The target is a carboxylesterase type B domain-containing protein from Actinomycetes: MVDAPLGGLDLRTSTRFDPLLGLSAFSLVLDRQPAEAVADGAGAEVALIVGTNTEEGNLYLAPQGRMATTTDDDVHDVAARVHADPAALVARYRARHPRASPGELCSAIMGDALFGEGSRRLAEAHAAHGRGPTYTYEFAWRSSAVDGSLGAAHAVELPYVFDRLDLPALRGPRGLLGPAEPSEALAECMHGAWVRFARSGDPGWAPPETRRFTGQE

The starting design is a 64-residue minibinder: GDDDDSSSFYIPEFELYVDPDNPNRIILEVTLYLYHSDGDDSSLRPIATFRLVRDLDDNDIRSE

This is the structural model for those sequences.
């Protein structure tokens, strides 16, 4: 019986798909009815695995070729969509990323707004309730797609989690995995961790460590 | 230009369900869609399906 949501990304309650909703906290919550656990705002009685990709927002710029063409005005416009004081937000991101291009800043702001902040809040809330371990990870393998600009974008981890590097639609200059050979060792490691977690509740690392998946396994 | 107004991105959709052909198997399925819009037209098409299958009889878990 399957009764756990996947990182709060269950948008299928009345429809199968909403193409305008870019949620993807790939988190596996097992063995609890989600409605009861989530009603208190936490999956406090189950183990949680949650993480983000290091360049989540690249997914929304790289396929259109916008990593290189994004301007400082574009960064401000994105910041204005997610923050009441966009200049202060941009300044904070510039301080954190002093060598980032405008495209990279835009990607970082979008990635945090869409995925990073929610994932961190979920991990913190679950850990604070103390009724199940919270395992965090960071996916940092960079896809060579779109002349290397896709990087560790949103969704790039999926072929690794599921050990499906073989799918032809995901290969090539514009495929999710890119034209360069992906890492079979990373797939073995990452898929193995997810299977281990699903089987036993333990993915093979221990809190408070954040497990980093880079392709150097 | 058309390229400036176009957008492309991947959208994963998750589904957890019991295998209709075997009530002891639970399937986590992720369908990866490519959404493309160029101002005049939009398309949404599936490009990959990932499955993780859990067999309740022996707690076996495998990718398909």

The site centres on a hydrophobic, largely helical patch of the target around Leu158, Phe162 and Leu170, which the binder's second and third strands cover. The first strand reaches target Leu59, Tyr60 and Gln64, while the fourth meets Val195, Ala198 and Arg199.

All structures and outcomes here are computed, not measured. Each trial swaps binder residues in the parent sequence, the best design so far, and is judged against it.

## Trial 1: Glu15 and Leu52

What happens with p.Glu15Leu and p.Leu52Asn, when Glu15 has no lasting target contact and Leu52 rests on target Phe162?

The pair is predicted to be harmful and is dropped. The binder can no longer be placed reliably, perhaps because a polar amide suits the aromatic ring less well than leucine does, although either swap could be responsible.

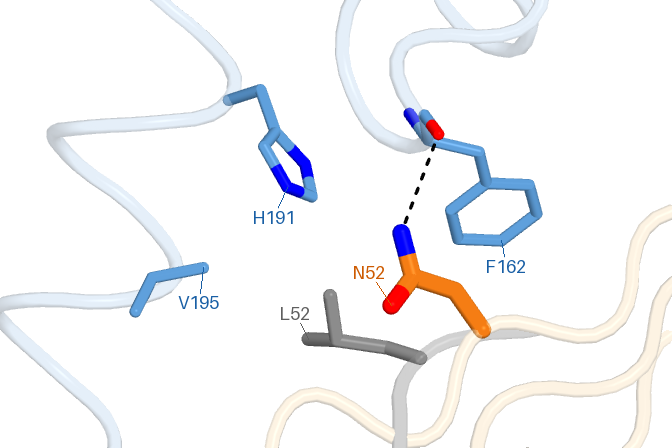
Binder p.Leu52Asn is shown with the old side chain gray, the new one orange, and target Phe162, His191 and Val195 blue. These views use one predicted model apiece and draw its polar contacts as dashes; the discussion ignores those that don't recur across predictions.

## Trial 2: Ser7, Glu15 and Phe50

Ser7 grazes target Gln64, Glu15 lacks a steady partner, and Phe50 sits in the central patch. How do p.Ser7Val, p.Glu15Lys and p.Phe50Met fare?

Together they are predicted to be harmful, so the parent sequence stays. The binding position becomes uncertain, leaving no contacts to show which swap is at fault.

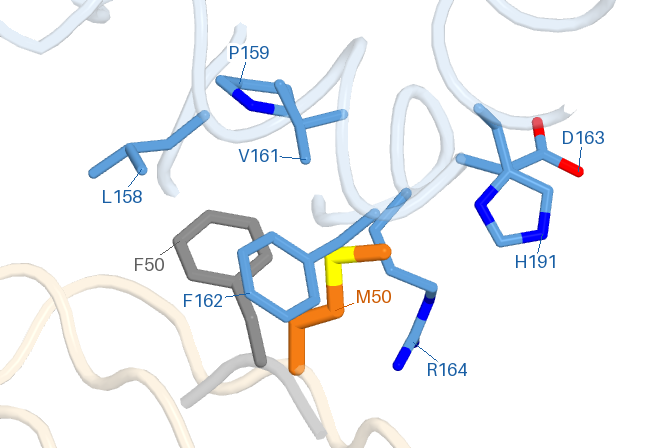
Binder p.Phe50Met is overlaid on the parent pose near target Leu158, Pro159, Phe162 and Arg164.

## Trial 3: Glu15, Arg54 and Glu64

What about p.Glu15Lys, p.Arg54Tyr and p.Glu64Thr? Glu15 makes no stable contact, Arg54 on the third strand brushes target Ala198, and the terminal Glu64 hydrogen-bonds through its backbone to target Arg164.

This set is predicted to be helpful, and all three swaps enter the parent sequence. The binder shifts, with Tyr54 against target Pro34 and Ser7 against target Gln64. Thr64 keeps the backbone bond, and Lys15 finds no steady partner. Aromatic rings pair well with proline, which may contribute, but no swap is tested alone.

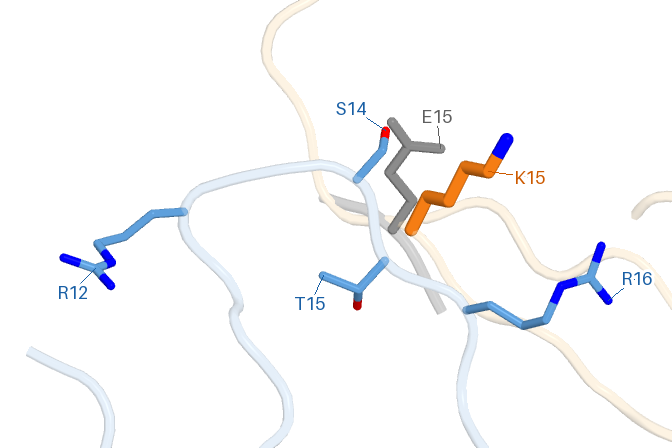
Binder p.Glu15Lys appears with target Arg12, Ser14, Thr15 and Arg16.

## Trial 4: Phe14, Tyr54 and Asn59

Phe14 has no regular target contact, Tyr54 lies on target Pro34, and Asn59 just reaches target Arg199. What follows from p.Phe14His, p.Tyr54Asp and p.Asn59Ser?

The combination is predicted to be very harmful and is discarded. No dependable pose emerges. Trading the ring beside Pro34 for a carboxylate may matter, but so may the other swaps.

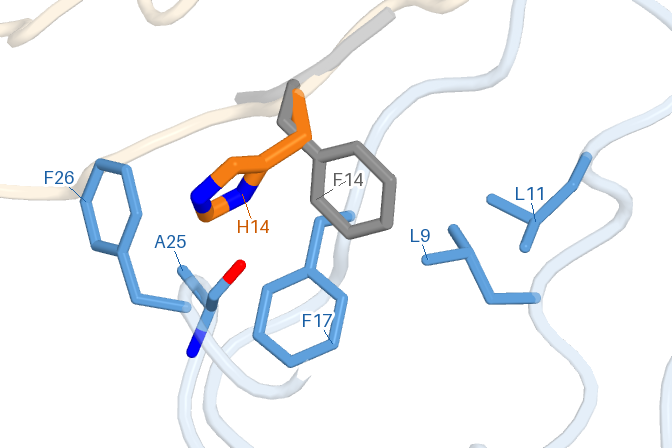
Binder p.Phe14His is superimposed on the parent pose beside target Phe17, Ala25 and Phe26.

## Trial 5: Leu56 and Ile61

How does the binder take p.Leu56Lys, at a loop position without steady contacts, plus p.Ile61Phe, where isoleucine meets target Val195, Ala198 and Arg199?

Predicted to be harmful, these swaps are left behind. The binder moves, and Phe61 retains target Val195 and Ala198 but loses Arg199. The bulkier ring may fit this helical surface poorly, though the lysine's share is unknown.

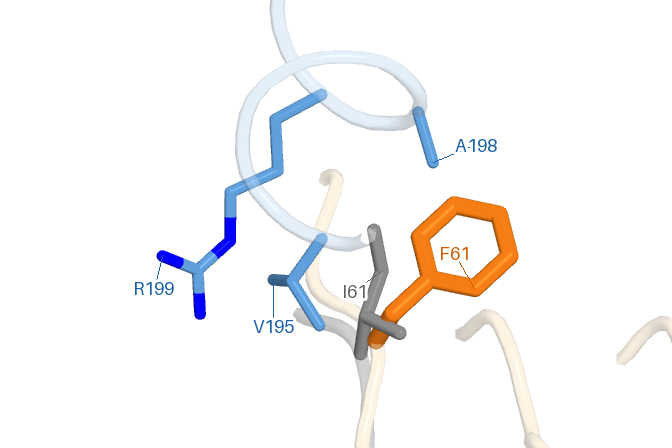
Binder p.Ile61Phe is drawn with target Val195, Ala198 and Arg199.

## Trial 6: Arg51

Arg51, on the third strand, only skims target Phe162. What does p.Arg51Leu do?

It is predicted to be harmful, and arginine stays. The binder's placement becomes unclear, which so slight a contact does not explain.

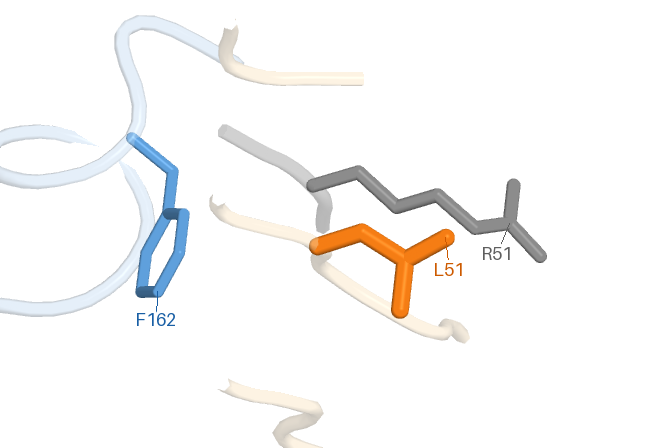
Binder p.Arg51Leu is shown near target Phe162.

## Trial 7: Phe9 and Ile47

What comes of p.Phe9Lys and p.Ile47Val, given that Phe9 leans on target Tyr60 and Ile47 lightly contacts target Ala169 and Leu170?

They are predicted to be strongly harmful, and neither is kept. The complex has no well-defined arrangement. Replacing an aromatic contact with a charged chain is a plausible cause, though the valine cannot be cleared.

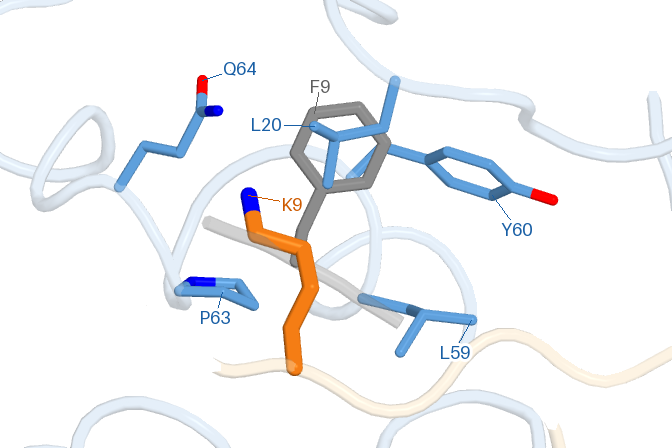
Binder p.Phe9Lys appears beside target Leu59, Tyr60, Pro63 and Gln64.

## Trial 8: Asn59

On the fourth strand, Asn59 makes marginal contact with target Arg199. How does p.Asn59Thr fare?

This swap alone is predicted to be very harmful and is rejected. The binder loses its reliable placement. The contacts offer little explanation, but asparagine may allow a backbone shape that branched threonine resists.

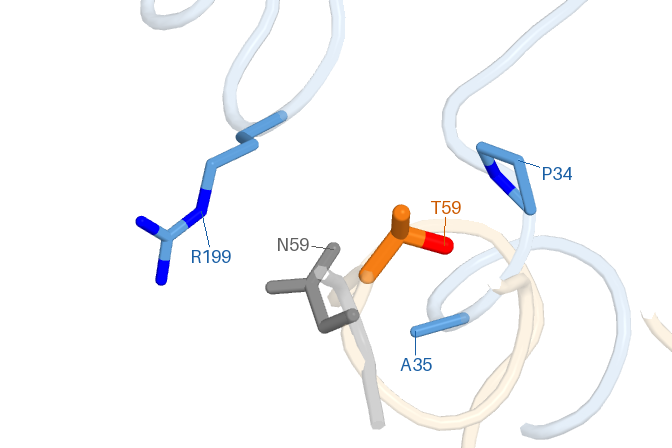
Binder p.Asn59Thr is overlaid on the parent pose with target Pro34, Ala35 and Arg199.

## Trial 9: Phe50

Phe50 contacts target Leu158, Pro159, Phe162, Arg164, Leu167 and Leu170. What is the effect of p.Phe50Leu?

Leucine is predicted to be helpful and joins the parent sequence. It keeps only target Leu158, Phe162 and Arg164, but the pose adjusts, bringing binder Pro12 onto Leu158 and binder Leu32 onto Leu170. Meanwhile, Tyr10 leaves target Leu59 and Ile61 leaves target Arg199. A smaller hydrophobic side chain may let neighbouring strands settle onto the patch.

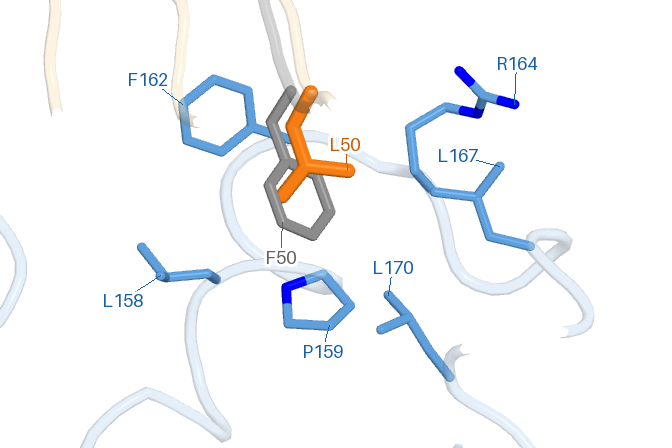
Binder p.Phe50Leu is drawn among target Leu158, Phe162, Arg164 and Leu170.

## Trial 10: Phe9 and Pro12

Phe9 now rests on target Leu59 and Tyr60, and Pro12 on target Leu158. What do p.Phe9Trp and p.Pro12Ala bring?

The change is predicted to be severely harmful and is dropped. In a shifted pose, Trp9 merely grazes target Gln64, while Ala12 brushes target Pro19, Leu20 and Leu158. Both positions lose their packing, possibly because tryptophan is too large and alanine too small.

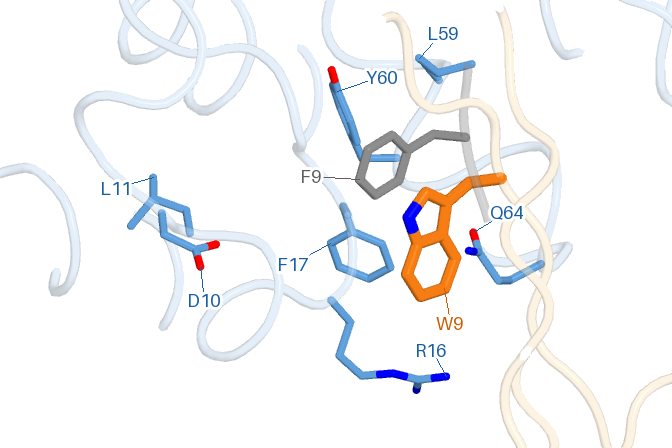
Binder p.Phe9Trp is shown with target Phe17, Leu59, Tyr60 and Gln64.

## Trial 11: Phe14, Tyr35 and Ile61

What happens with p.Phe14Trp, p.Tyr35Glu and p.Ile61Asp? Phe14 now meets target Phe26 and Leu158, Tyr35 has no consistent partner, and Ile61 covers target Val195 and Ala198.

The trio is predicted to be very harmful, so the parent sequence stands. No trustworthy pose results. A charge against hydrophobic Val195 could be costly, as could crowding by the larger ring.

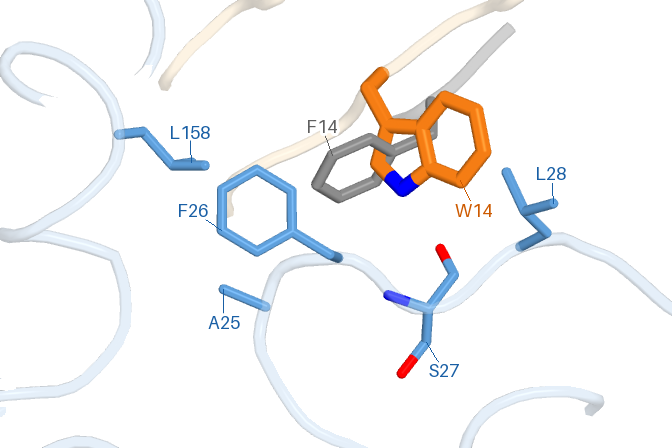
Binder p.Phe14Trp is superimposed on the parent pose near target Phe26, Leu28 and Leu158.

## Trial 12: Asp5, Ser8 and Gly39

Loop residues Asp5 and Gly39 lack stable target contacts, and Ser8 skims target Pro63. How do p.Asp5Gly, p.Ser8Thr and p.Gly39Pro turn out?

They are predicted to be harmless, with no clear gain, and are not carried forward. The binder shifts, and Thr8 lightly contacts target Pro63 and Gln64. Binder Tyr10 regains target Leu59 and hydrogen-bonds to the backbone of target Arg174, so extra contacts need not improve a design.

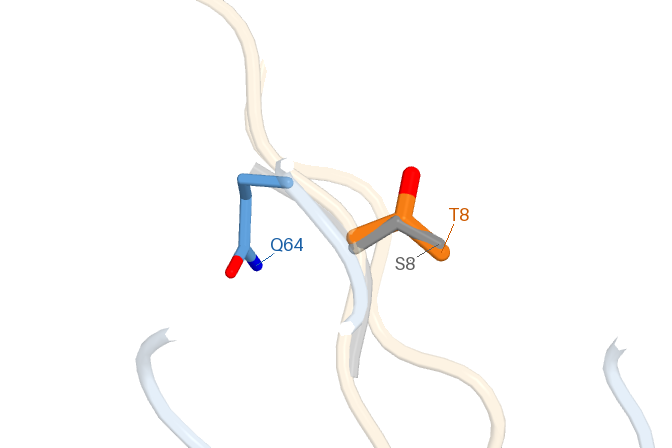
Binder p.Ser8Thr appears beside target Gln64, with the parent laid onto the new pose.

## Trial 13: Phe9, Leu50 and Arg51

What of p.Phe9Tyr, p.Leu50Ala and p.Arg51Asn? Phe9 lies against target Leu59 and Tyr60, Leu50 occupies the central patch, and Arg51 just reaches target Phe162.

This set is predicted to be strongly harmful and is discarded. The binding position is unresolved. Alanine probably leaves the patch underfilled, although the added hydroxyl or lost arginine may also count.

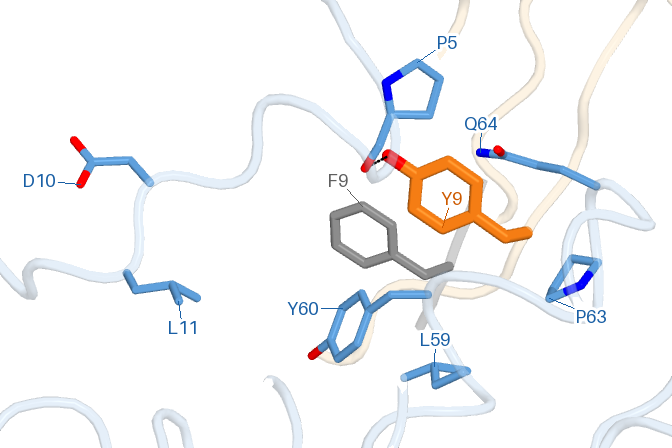
Binder p.Phe9Tyr is drawn with target Leu59, Tyr60, Pro63 and Gln64.

## Trial 14: Leu52

Leu52 sits against target Phe162. What does p.Leu52Ser change?

Serine is predicted to be harmful, so leucine remains. Ser52 still meets Phe162 in a shifted pose, while Tyr10 gains target Leu59 and a hydrogen bond to the Arg174 backbone, and Leu32 gains target Leu176. These additions apparently cannot offset poorer hydrophobic cover of the ring, a reading that also fits the earlier asparagine.

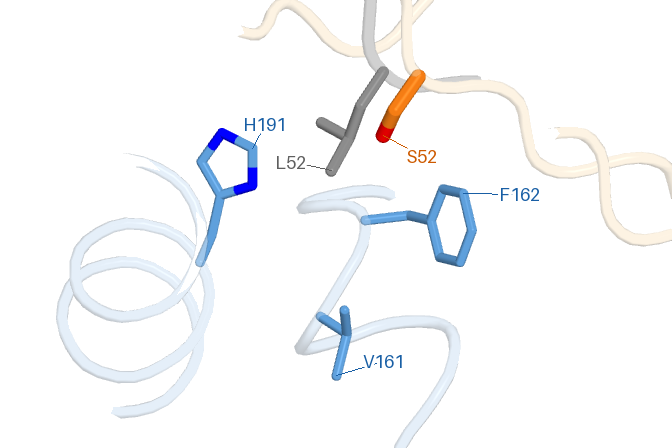
Binder p.Leu52Ser is shown beside target Val161, Phe162 and His191.

## Trial 15: Leu50 and Asp58

Leu50 contacts target Leu158, Phe162 and Arg164, while loop residue Asp58 has no steady partner. How do p.Leu50Met and p.Asp58Thr fare?

The pair is predicted to be very helpful, and both are kept. Met50 holds those contacts and adds target Pro159, Leu167 and Leu170, while Thr58 stays unengaged. Backbone hydrogen bonds form from binder Asp4 and Ser6 to target Arg66, and from Ser8 to target Gln64.

Flexible methionine may fill the patch without the rigidity of phenylalanine. Yet neither swap is isolated, and Met50 also belongs to the harmful set in trial 2, so any benefit may depend on the surrounding sequence.

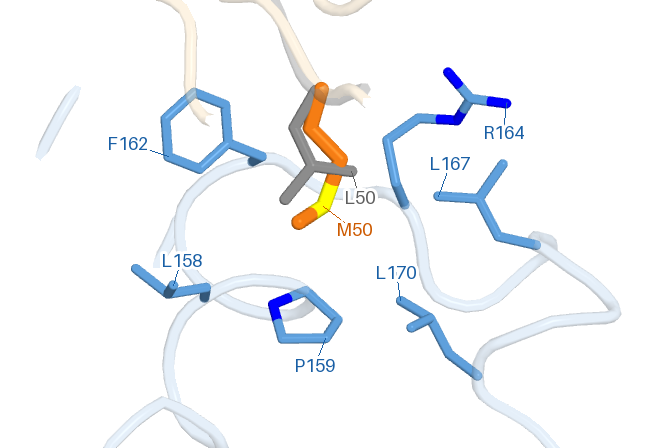
Binder p.Leu50Met appears among target Leu158, Pro159, Phe162, Arg164, Leu167 and Leu170.

## What this target wants

The best design, predicted to be far better than the start, carries p.Glu15Lys, p.Phe50Met, p.Arg54Tyr, p.Asp58Thr and p.Glu64Thr: GDDDDSSSFYIPEFKLYVDPDNPNRIILEVTLYLYHSDGDDSSLRPIATMRLVYDLDTNDIRST

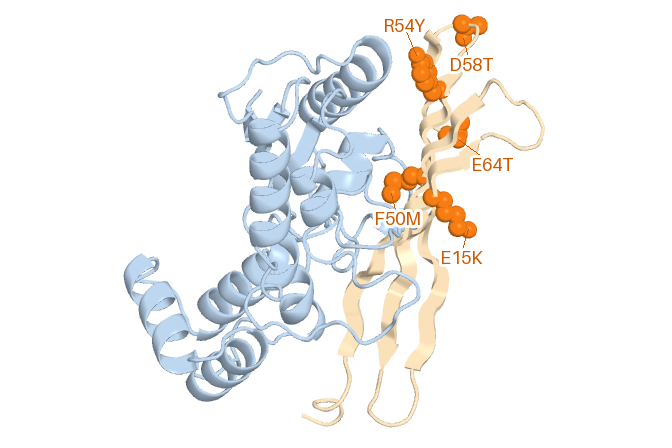
The final complex shows the target in pale blue and the binder in pale orange, with side chains changed from the start as orange spheres.

The predictions favor a hydrophobic face over target Leu158, Phe162 and Leu170. In the confidently modelled final interface, binder position 50 is its centre, supported by Pro12, Phe14, Leu28, Val30, Leu32, Ala48 and Leu52. A sizeable nonaromatic side chain appears to suit that centre: leucine beats phenylalanine directly, and methionine features in the best design.

On the flanks, they favor binder Phe9 against target Leu59 and Tyr60, Ile61 against target Val195, and Asn59 beside target Arg199. Hydrogen bonds involving backbone atoms tie the binder's ends to target Gln64, Arg66, Phe162 and Arg164.

Single swaps argue against serine at binder position 52, leucine at 51 and threonine at 59, so light contact does not make a position free to change. Combined swaps suggest, less firmly, avoiding charge or extra bulk at positions 9 and 61, and very small side chains at 12 and 50.